The binder covers a surface of short helices and loops, where tryptophans, leucines and a proline lie among acidic side chains and exposed backbone. It belongs to a bacterial P2-like prophage tail protein X, and the binder is a helical miniprotein of 94 residues.

Target sequence: MIVYRTRAGDSLDWVCWQHYGEQSGALEVVLETNQGLADYGPVLPRGLAVVLPDIVVPESRKEVSLWD

Starting binder: SREEVKEALKSIAKKDKRLARLIIYRFVGMAQRLEKEGEISEKEKRKKLEKILRLLKERFSKKEAKKIIKVMKFYIEKYPEAREELNKIYKAIQ

Folding the sequences together gives this model.
Amino acid sequence: MIVYRTRAGDSLDWVCWQHYGEQSGALEVVLETNQGLADYGPVLPRGLAVVLPDIVVPESRKEVSLWD
Amino acid sequence: SREEVKEALKSIAKKDKRLARLIIYRFVGMAQRLEKEGEISEKEKRKKLEKILRLLKERFSKKEAKKIIKVMKFYIEKYPEAREELNKIYKAIQ
Repeated sequence: MIVYRTRAGDSLDWVCWQHYGEQSGALEVVLETNQGLADYGPVLPRGLAVVLPDIVVPESRKEVSLWD
Repeated sequence: SREEVKEALKSIAKKDKRLARLIIYRFVGMAQRLEKEGEISEKEKRKKLEKILRLLKERFSKKEAKKIIKVMKFYIEKYPEAREELNKIYKAIQ
């Protein structure tokens, strides 16, 4: 578990990508962990503390051809 | 177009505001990747769009969900101000 201090213009999706990589459930977990974060919107102000919890995301949820 | 995007997001929010918030988060992230890197890899794009489609299908038909995605994807790819405009729409939905 770490606390990330945002830089100006960081999107929460990008923050999650940098820390977790390709884990599809991370955004939702981070929003639940950080009460009130959603009020800032998807683009975050500078210096905001975001708790990034350790996430065990099930890998097996996948693989329907969604574009057929 | 900007108006099609606003209508799409309002339509989502009418059914489920939490869903609309998540969709906006996802598209803002994609817009930021395009701003920083000039493109998004096809692998990353496919994964992000598949998640968005799965979320939308909870409230929309597959056909309507694909239409929404097409409108949003075109918008973020064509308009350099998309990230900022989507952020404004997000706050207006609250």

All structures and binding effects here are computed, so experiments might show something different. Each design is compared with the baseline, the best binder up to that point.

The first design puts histidine in place of the binder's Gly29, tryptophan in place of Leu53, phenylalanine in place of Lys66 and valine in place of Asn87. On the target, Gly29 grazes Ser11 and Asp13, Leu53 meets Leu66, Lys66 meets Trp67, and Asn87 rests on Pro42 and Val43. Together the mutations weaken the predicted interaction. No reliable pose emerges, so the cause cannot be assigned, and the starting binder remains the baseline.

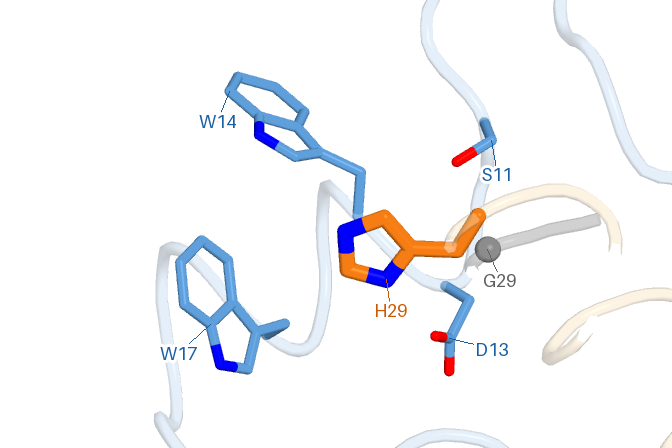
Histidine in place of Gly29 near target Ser11, Asp13, Trp14 and Trp17, with the old side chain gray, the new one orange and target residues blue. Dashes in these pictures mark polar contacts in a single prediction; the description keeps to bonds found in a majority of the models.

Next comes glutamine in place of Asn87, beside target Pro42 and Val43. This binder is expected to bind about as tightly as the baseline. Glutamine keeps the packing and hydrogen-bonds to the backbone of target Tyr40 and Val43, but the added bonding brings no clear benefit, and the baseline stands.

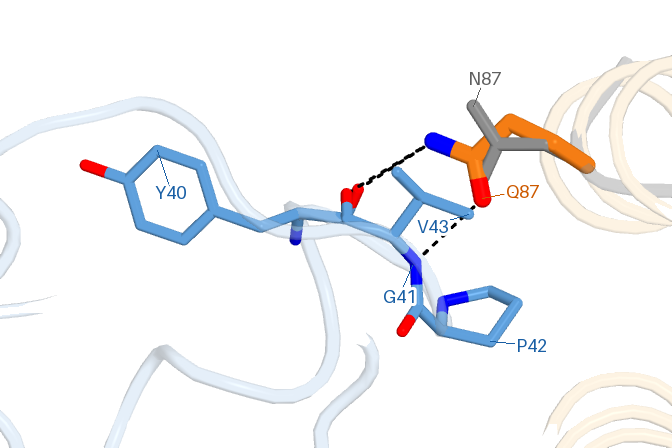
Glutamine in place of Asn87, beside target Tyr40, Gly41, Pro42 and Val43.

With phenylalanine in place of Asn87, against that same proline and valine, the modelled complex shows severely impaired binding. Its pose is uncertain. Since glutamine is tolerated, a rigid ring may be too bulky here, or a poor partner for the loop's polar backbone.

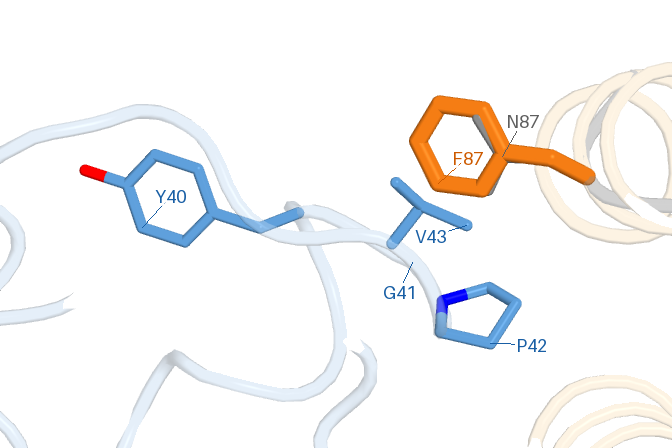
Phenylalanine in place of Asn87, laid onto the earlier pose near target Tyr40 through Val43.

Another design has phenylalanine in place of Gly29, which lies just within reach of target Ser11 and Asp13. The prediction is a large loss in affinity, with no dependable pose. Glycine probably lets helix 2 approach the target closely, leaving little room for a ring.

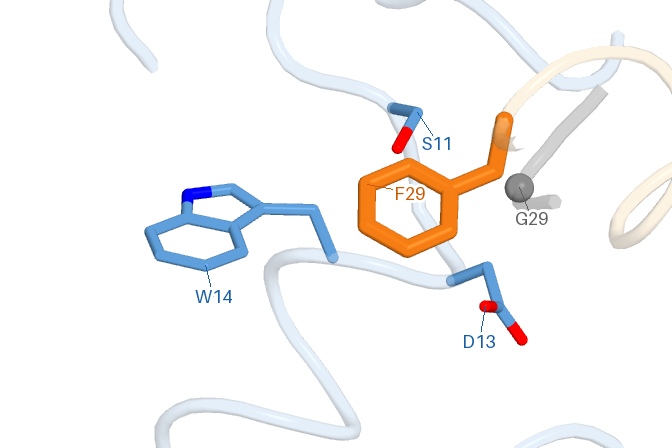
Phenylalanine in place of Gly29, near target Ser11, Asp13 and Trp14.

Now arginine goes in place of Lys36, threonine in place of Glu44, lysine in place of Arg83 and glutamine in place of Asn87. On the target, Lys36 brushes Trp14, Glu44 lies on Trp17, Arg83 bonds to the Gly9 backbone and touches Val43, and Asn87 meets Pro42 and Val43. This set greatly strengthens the predicted interaction, and all four mutations enter the baseline.

The new side chains do little directly: Arg36 skims target Trp14, Thr44 skims Glu22, and Lys83 and Gln87 make no lasting contact. The binder shifts, however, so that its Tyr25 hydrogen-bonds to the backbone of target Ala38 and Gly41 and its Ile23 reaches Trp67. Salt bridges from binder Lys47 to Glu22 and Lys48 to Asp13 disappear. The gain may come from this reseating, and no single mutation can be credited.

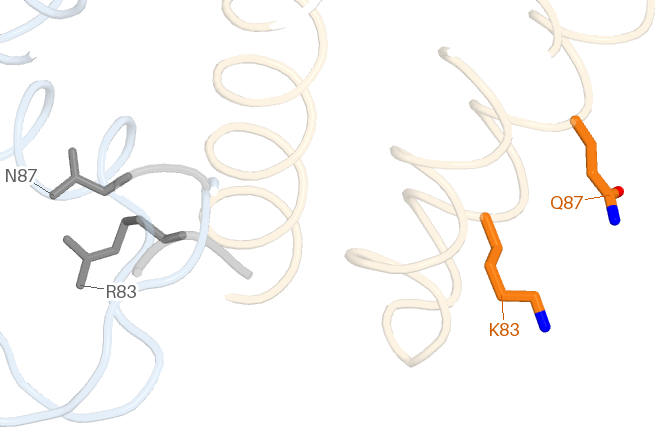
Glutamine in place of Asn87 and lysine in place of Arg83, with the old binder laid onto the new pose and no target residue close enough to draw.

The next design has glutamate in place of Val28, leucine in place of Arg33, glutamine in place of Glu39 and isoleucine in place of Lys48. In the new baseline, Val28 sits on target Pro42, Arg33 and Glu39 both engage Trp14 and Trp17, and Arg33 and Lys48 pair with Glu22. The variant is expected to bind far less tightly, and it cannot be placed with confidence. Removing both partners of Glu22 and bringing a charge against the proline are plausible causes.

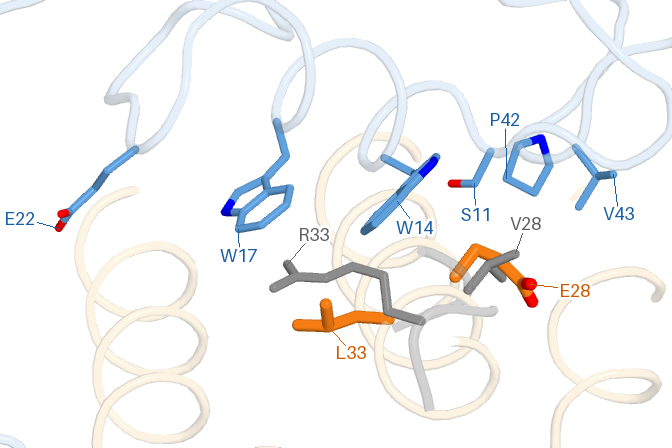
Glutamate in place of Val28 and leucine in place of Arg33, near target Trp14, Trp17, Glu22 and Pro42.

Glutamine in place of Arg33 alters only the residue that lies across target Trp14 and Trp17 and pairs with Glu22. The computed complex shows impaired binding. Glutamine hardly reaches Trp14, the salt bridge is gone and the binder shifts. Arginine probably suits this spot because its long, positive side chain serves both the aromatic rings and the acid.

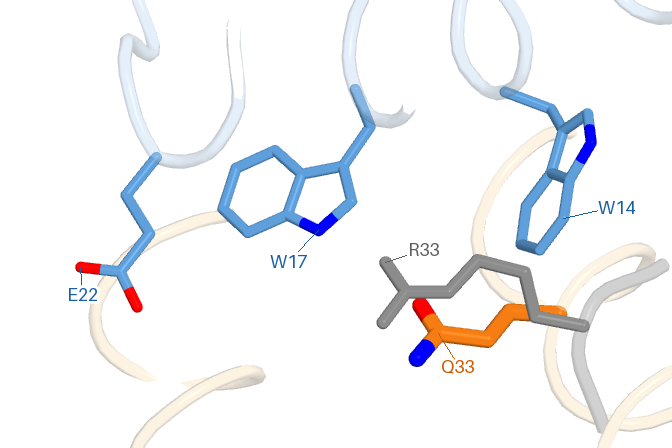
Glutamine in place of Arg33, with target Trp14, Trp17 and Glu22.

Its neighbor is changed next, with histidine in place of Gln32, which hydrogen-bonds to the backbone of target Gly9 and Ser11 and to the serine side chain. Predicted affinity falls steeply. Histidine keeps these bonds and adds packing on Asp10 and Trp14, so local contacts do not explain the loss. The pose moves, though, and binder Leu22 leaves target Leu27 while Ile23 leaves Trp67. The ring may fit only at the expense of the rest of the helix.

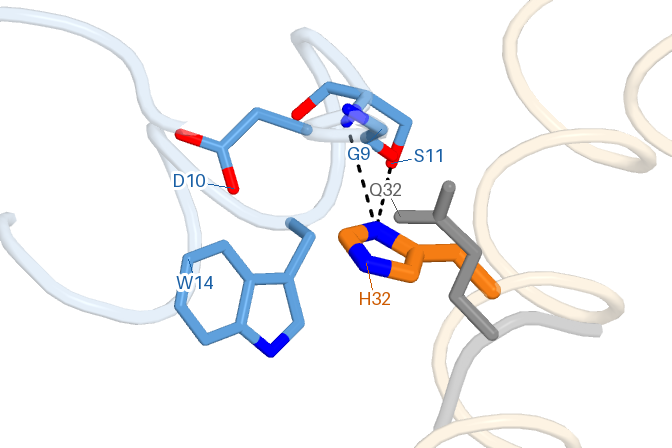
Histidine in place of Gln32, with target Gly9, Asp10, Ser11 and Trp14.

Serine in place of Arg21, which only brushes target Ala38, leaves the modelled interaction essentially alone. Serine makes no persistent contact, suggesting that this position contributes little. The baseline keeps its arginine.

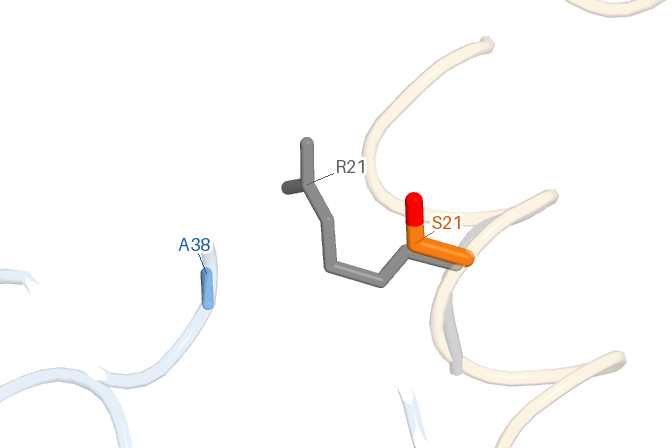
Serine in place of Arg21, near target Ala38.

A further design combines lysine in place of Glu39, glutamate in place of Lys51, isoleucine in place of Val71 and phenylalanine in place of Tyr75. Glu39 bonds to target Trp14 and lies on Trp17, Lys51 holds the backbone and side chain of Trp67, Val71 has no regular contact, and Tyr75 covers Pro42 and Val43. The binder is predicted to bind much less tightly. Phe75 preserves the packing and Ile71 stays out of contact, but Lys39 loses the bond to Trp14, and Glu51 leaves Trp67 to sit against the target's acidic Asp68. The charge reversals are the likelier culprits, though neither is isolated.

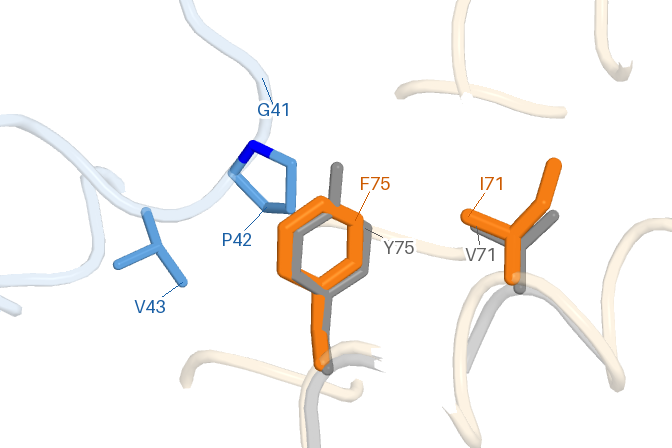
Phenylalanine in place of Tyr75 and isoleucine in place of Val71, near target Gly41, Pro42 and Val43.

At the binder's N-terminus, asparagine goes in place of Arg2, which rests against target Asp39. The modelled complex shows improved binding, and this becomes the baseline. Asn2 keeps that contact and hydrogen-bonds to the backbone of target Ala38 and Asp39. Arginine had formed no salt bridge there, and a short amide seems better matched to the exposed main chain.

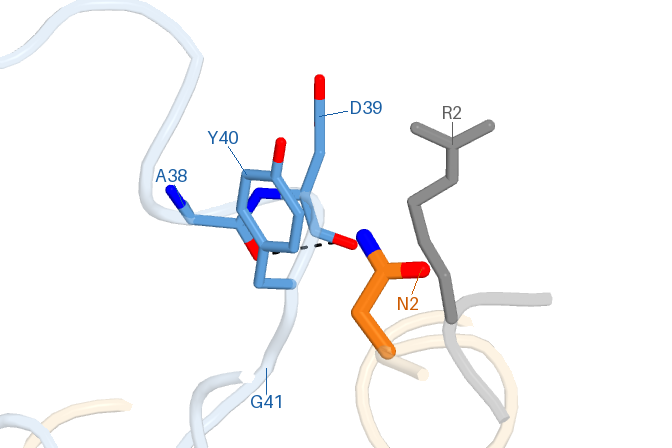
Asparagine in place of Arg2, beside target Ala38, Asp39, Tyr40 and Gly41.

Then come phenylalanine in place of Leu22, aspartate in place of Glu39, glutamate in place of Lys51 and asparagine in place of Tyr75. Leu22 nestles among target Leu27, Glu28 and Leu66, Glu39 engages Trp14 and Trp17, Lys51 bonds to the Trp67 and Asp68 backbone, and Tyr75 covers Pro42 and Val43. A large loss in affinity is predicted, and no convincing pose is found. With several parts of the interface disturbed at once, the causes cannot be separated.

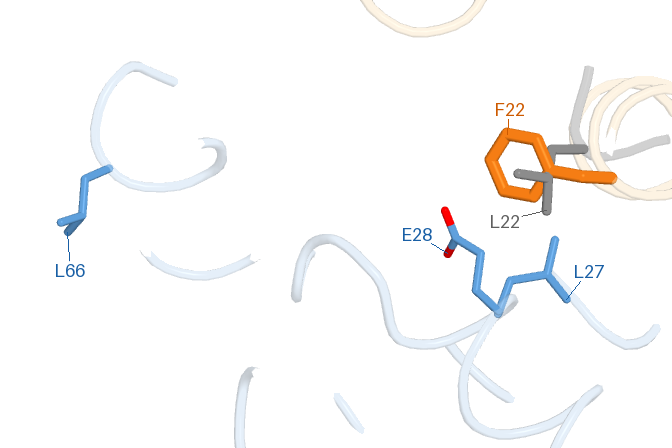
Phenylalanine in place of Leu22, among target Leu27, Glu28 and Leu66.

Lysine in place of Ile24, a residue in only glancing contact with target Pro42, sharply weakens the computed interaction. The pose is unresolved, and so slight a contact does not explain the result. Isoleucine may help hold the binder's own helices together, a job ill suited to a charged side chain.

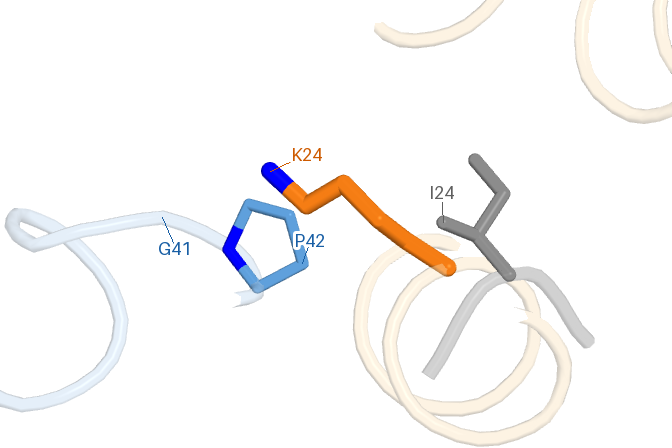
Lysine in place of Ile24, near target Gly41 and Pro42.

With asparagine in place of Glu39, the binder residue that bonds to target Trp14 and lies on Trp17, the binder is expected to bind less tightly. Asparagine still touches Trp17, but the hydrogen bond goes, as does binder Arg33's contact with Trp14. Glutamate's reach and charge probably let it accept a bond from the indole NH while steadying that arginine.

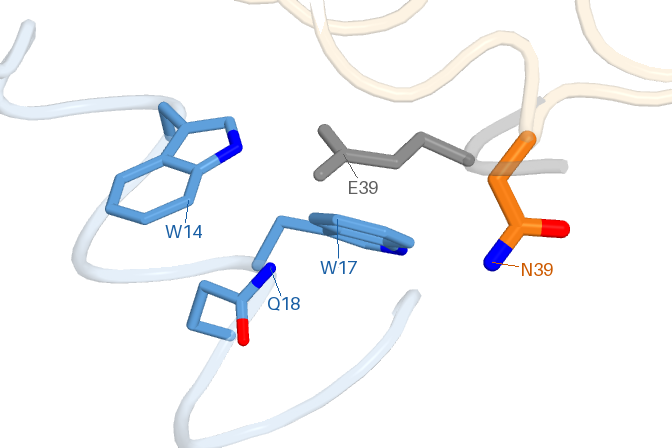
Asparagine in place of Glu39, with target Trp14, Trp17 and Gln18.

Glutamate in place of Arg26 changes a residue that forms a salt bridge with target Asp13 and lies against Leu27 and Trp67. The complex shows greatly impaired binding in the prediction. Glu26 hydrogen-bonds to Trp67, but it also sets a negative charge close to Asp13, probably turning an attraction into a repulsion.

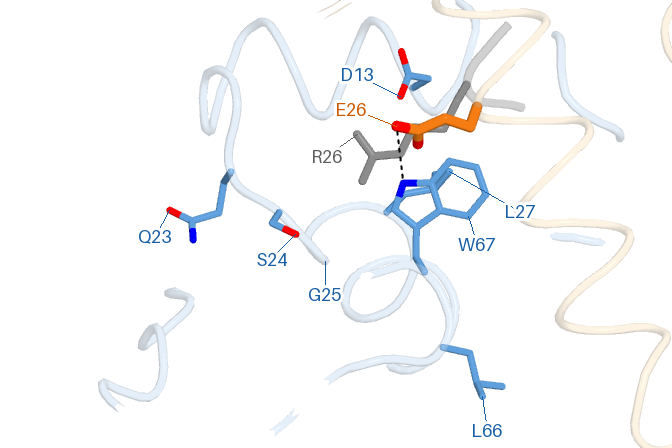
Glutamate in place of Arg26, with target Asp13, Leu27, Leu66 and Trp67.

Another design takes serine in place of Tyr25, tyrosine in place of Glu39, valine in place of Lys51 and valine in place of Ile52. Tyr25 fits among target Leu12, Leu27, Leu31, Gly41 and Pro42, Glu39 meets Trp14 and Trp17, and Lys51 and Ile52 lie on Trp67. Computed affinity drops heavily, and the binder finds no well-defined position. Emptying the tyrosine's hydrophobic pocket is a likely cause, but the other mutations may share the blame.

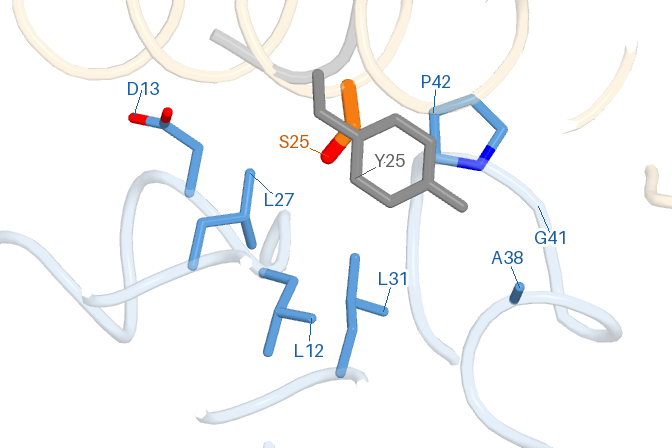
Serine in place of Tyr25, with target Leu12, Leu27, Leu31, Gly41 and Pro42.

Serine in place of Arg33, the partner of target Trp14, Trp17 and Glu22, greatly weakens the predicted interaction. Serine scarcely reaches the tryptophans, and Glu22 loses its salt bridges to both this position and binder Lys48. As with glutamine, a shorter, neutral side chain appears unable to do arginine's work.

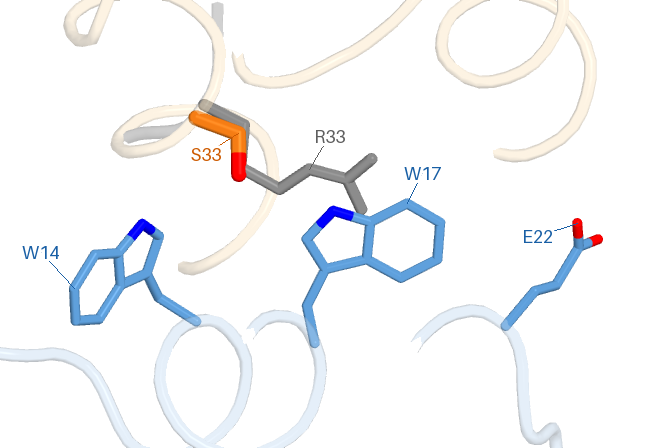
Serine in place of Arg33, with target Trp14, Trp17 and Glu22.

With glutamine in place of Arg26, between target Asp13, Leu27 and Trp67, the binder is predicted to bind less tightly. Glutamine retains the packing and bonds to Trp67, but cannot replace the salt bridge. The loss is smaller than with glutamate, which fits a preference for positive over neutral over negative beside Asp13.

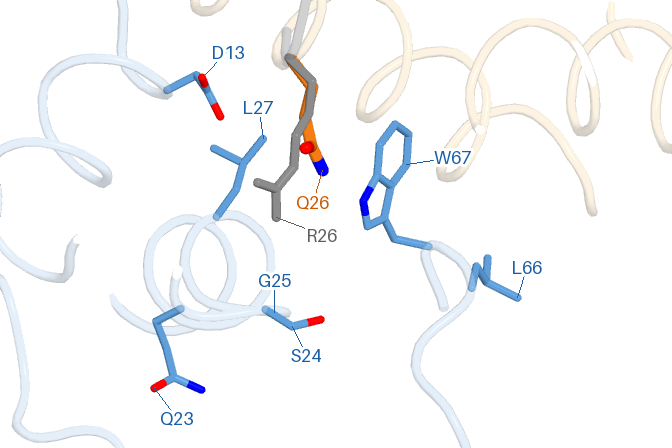
Glutamine in place of Arg26, with target Asp13, Leu27, Leu66 and Trp67.

After arginine goes in place of Leu55, which lies against target Trp67, the expected loss in affinity is large. Arg55 forms a salt bridge with target Glu28, but it leaves the tryptophan, the pose shifts and binder Asn2 loses its hold on Ala38 and Asp39. The new ion pair apparently cannot repay the lost packing and the displacement.

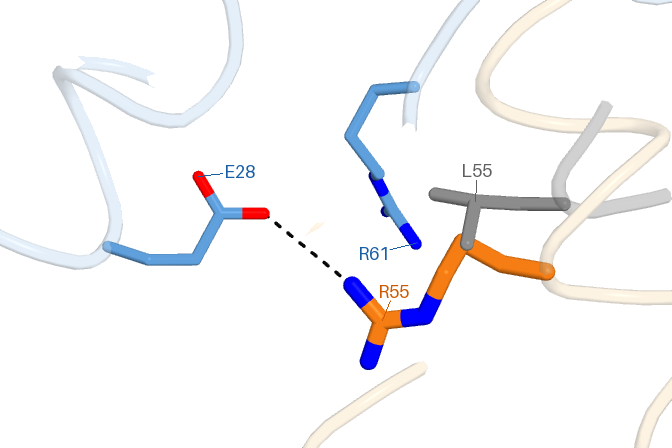
Arginine in place of Leu55, with the old binder laid onto the new pose near target Glu28 and Arg61.

The best design overall carries Asn2, Arg36, Thr44, Lys83 and Gln87. It is predicted to bind far better than the starting binder, and its interface is modelled with confidence.

Final binder: SNEEVKEALKSIAKKDKRLARLIIYRFVGMAQRLEREGEISEKTKRKKLEKILRLLKERFSKKEAKKIIKVMKFYIEKYPEAKEELQKIYKAIQ

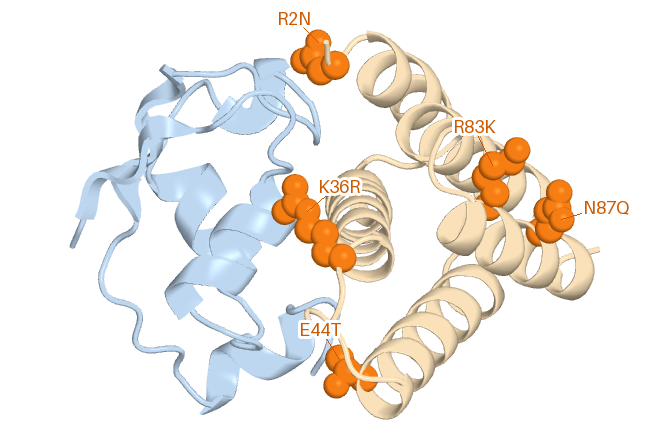
The whole final complex, with the target pale blue, the binder pale orange and side chains that differ from the start as orange spheres.

The predictions favor a binder that lays helix 2 closely along this target. They favor arginine at binder position 26 for target Asp13, and at 33 for Trp14, Trp17 and Glu22. Polar side chains of the proper reach complete the edges: Gln32 at the target's Gly9 and Ser11, Glu39 at Trp14, and Asn2 at the Ala38 and Asp39 backbone. Hydrophobic cover comes from binder Leu55 on target Trp67, along with Tyr25 in the leucine-lined pocket, Leu22 on Leu27, and Val28 and Tyr75 on Pro42. Those last four, like Lys51 at Trp67, change only in combination, so their individual importance is less certain.

The predictions disfavor rings at binder positions 29 and 32, and phenylalanine at 87 in the starting pose. They also disfavor a positive charge at 24 or 55, an acid facing target Asp13, and shortening either Arg26 or Arg33. An added hydrogen bond or salt bridge seems to help only when the binder keeps the rest of its fit.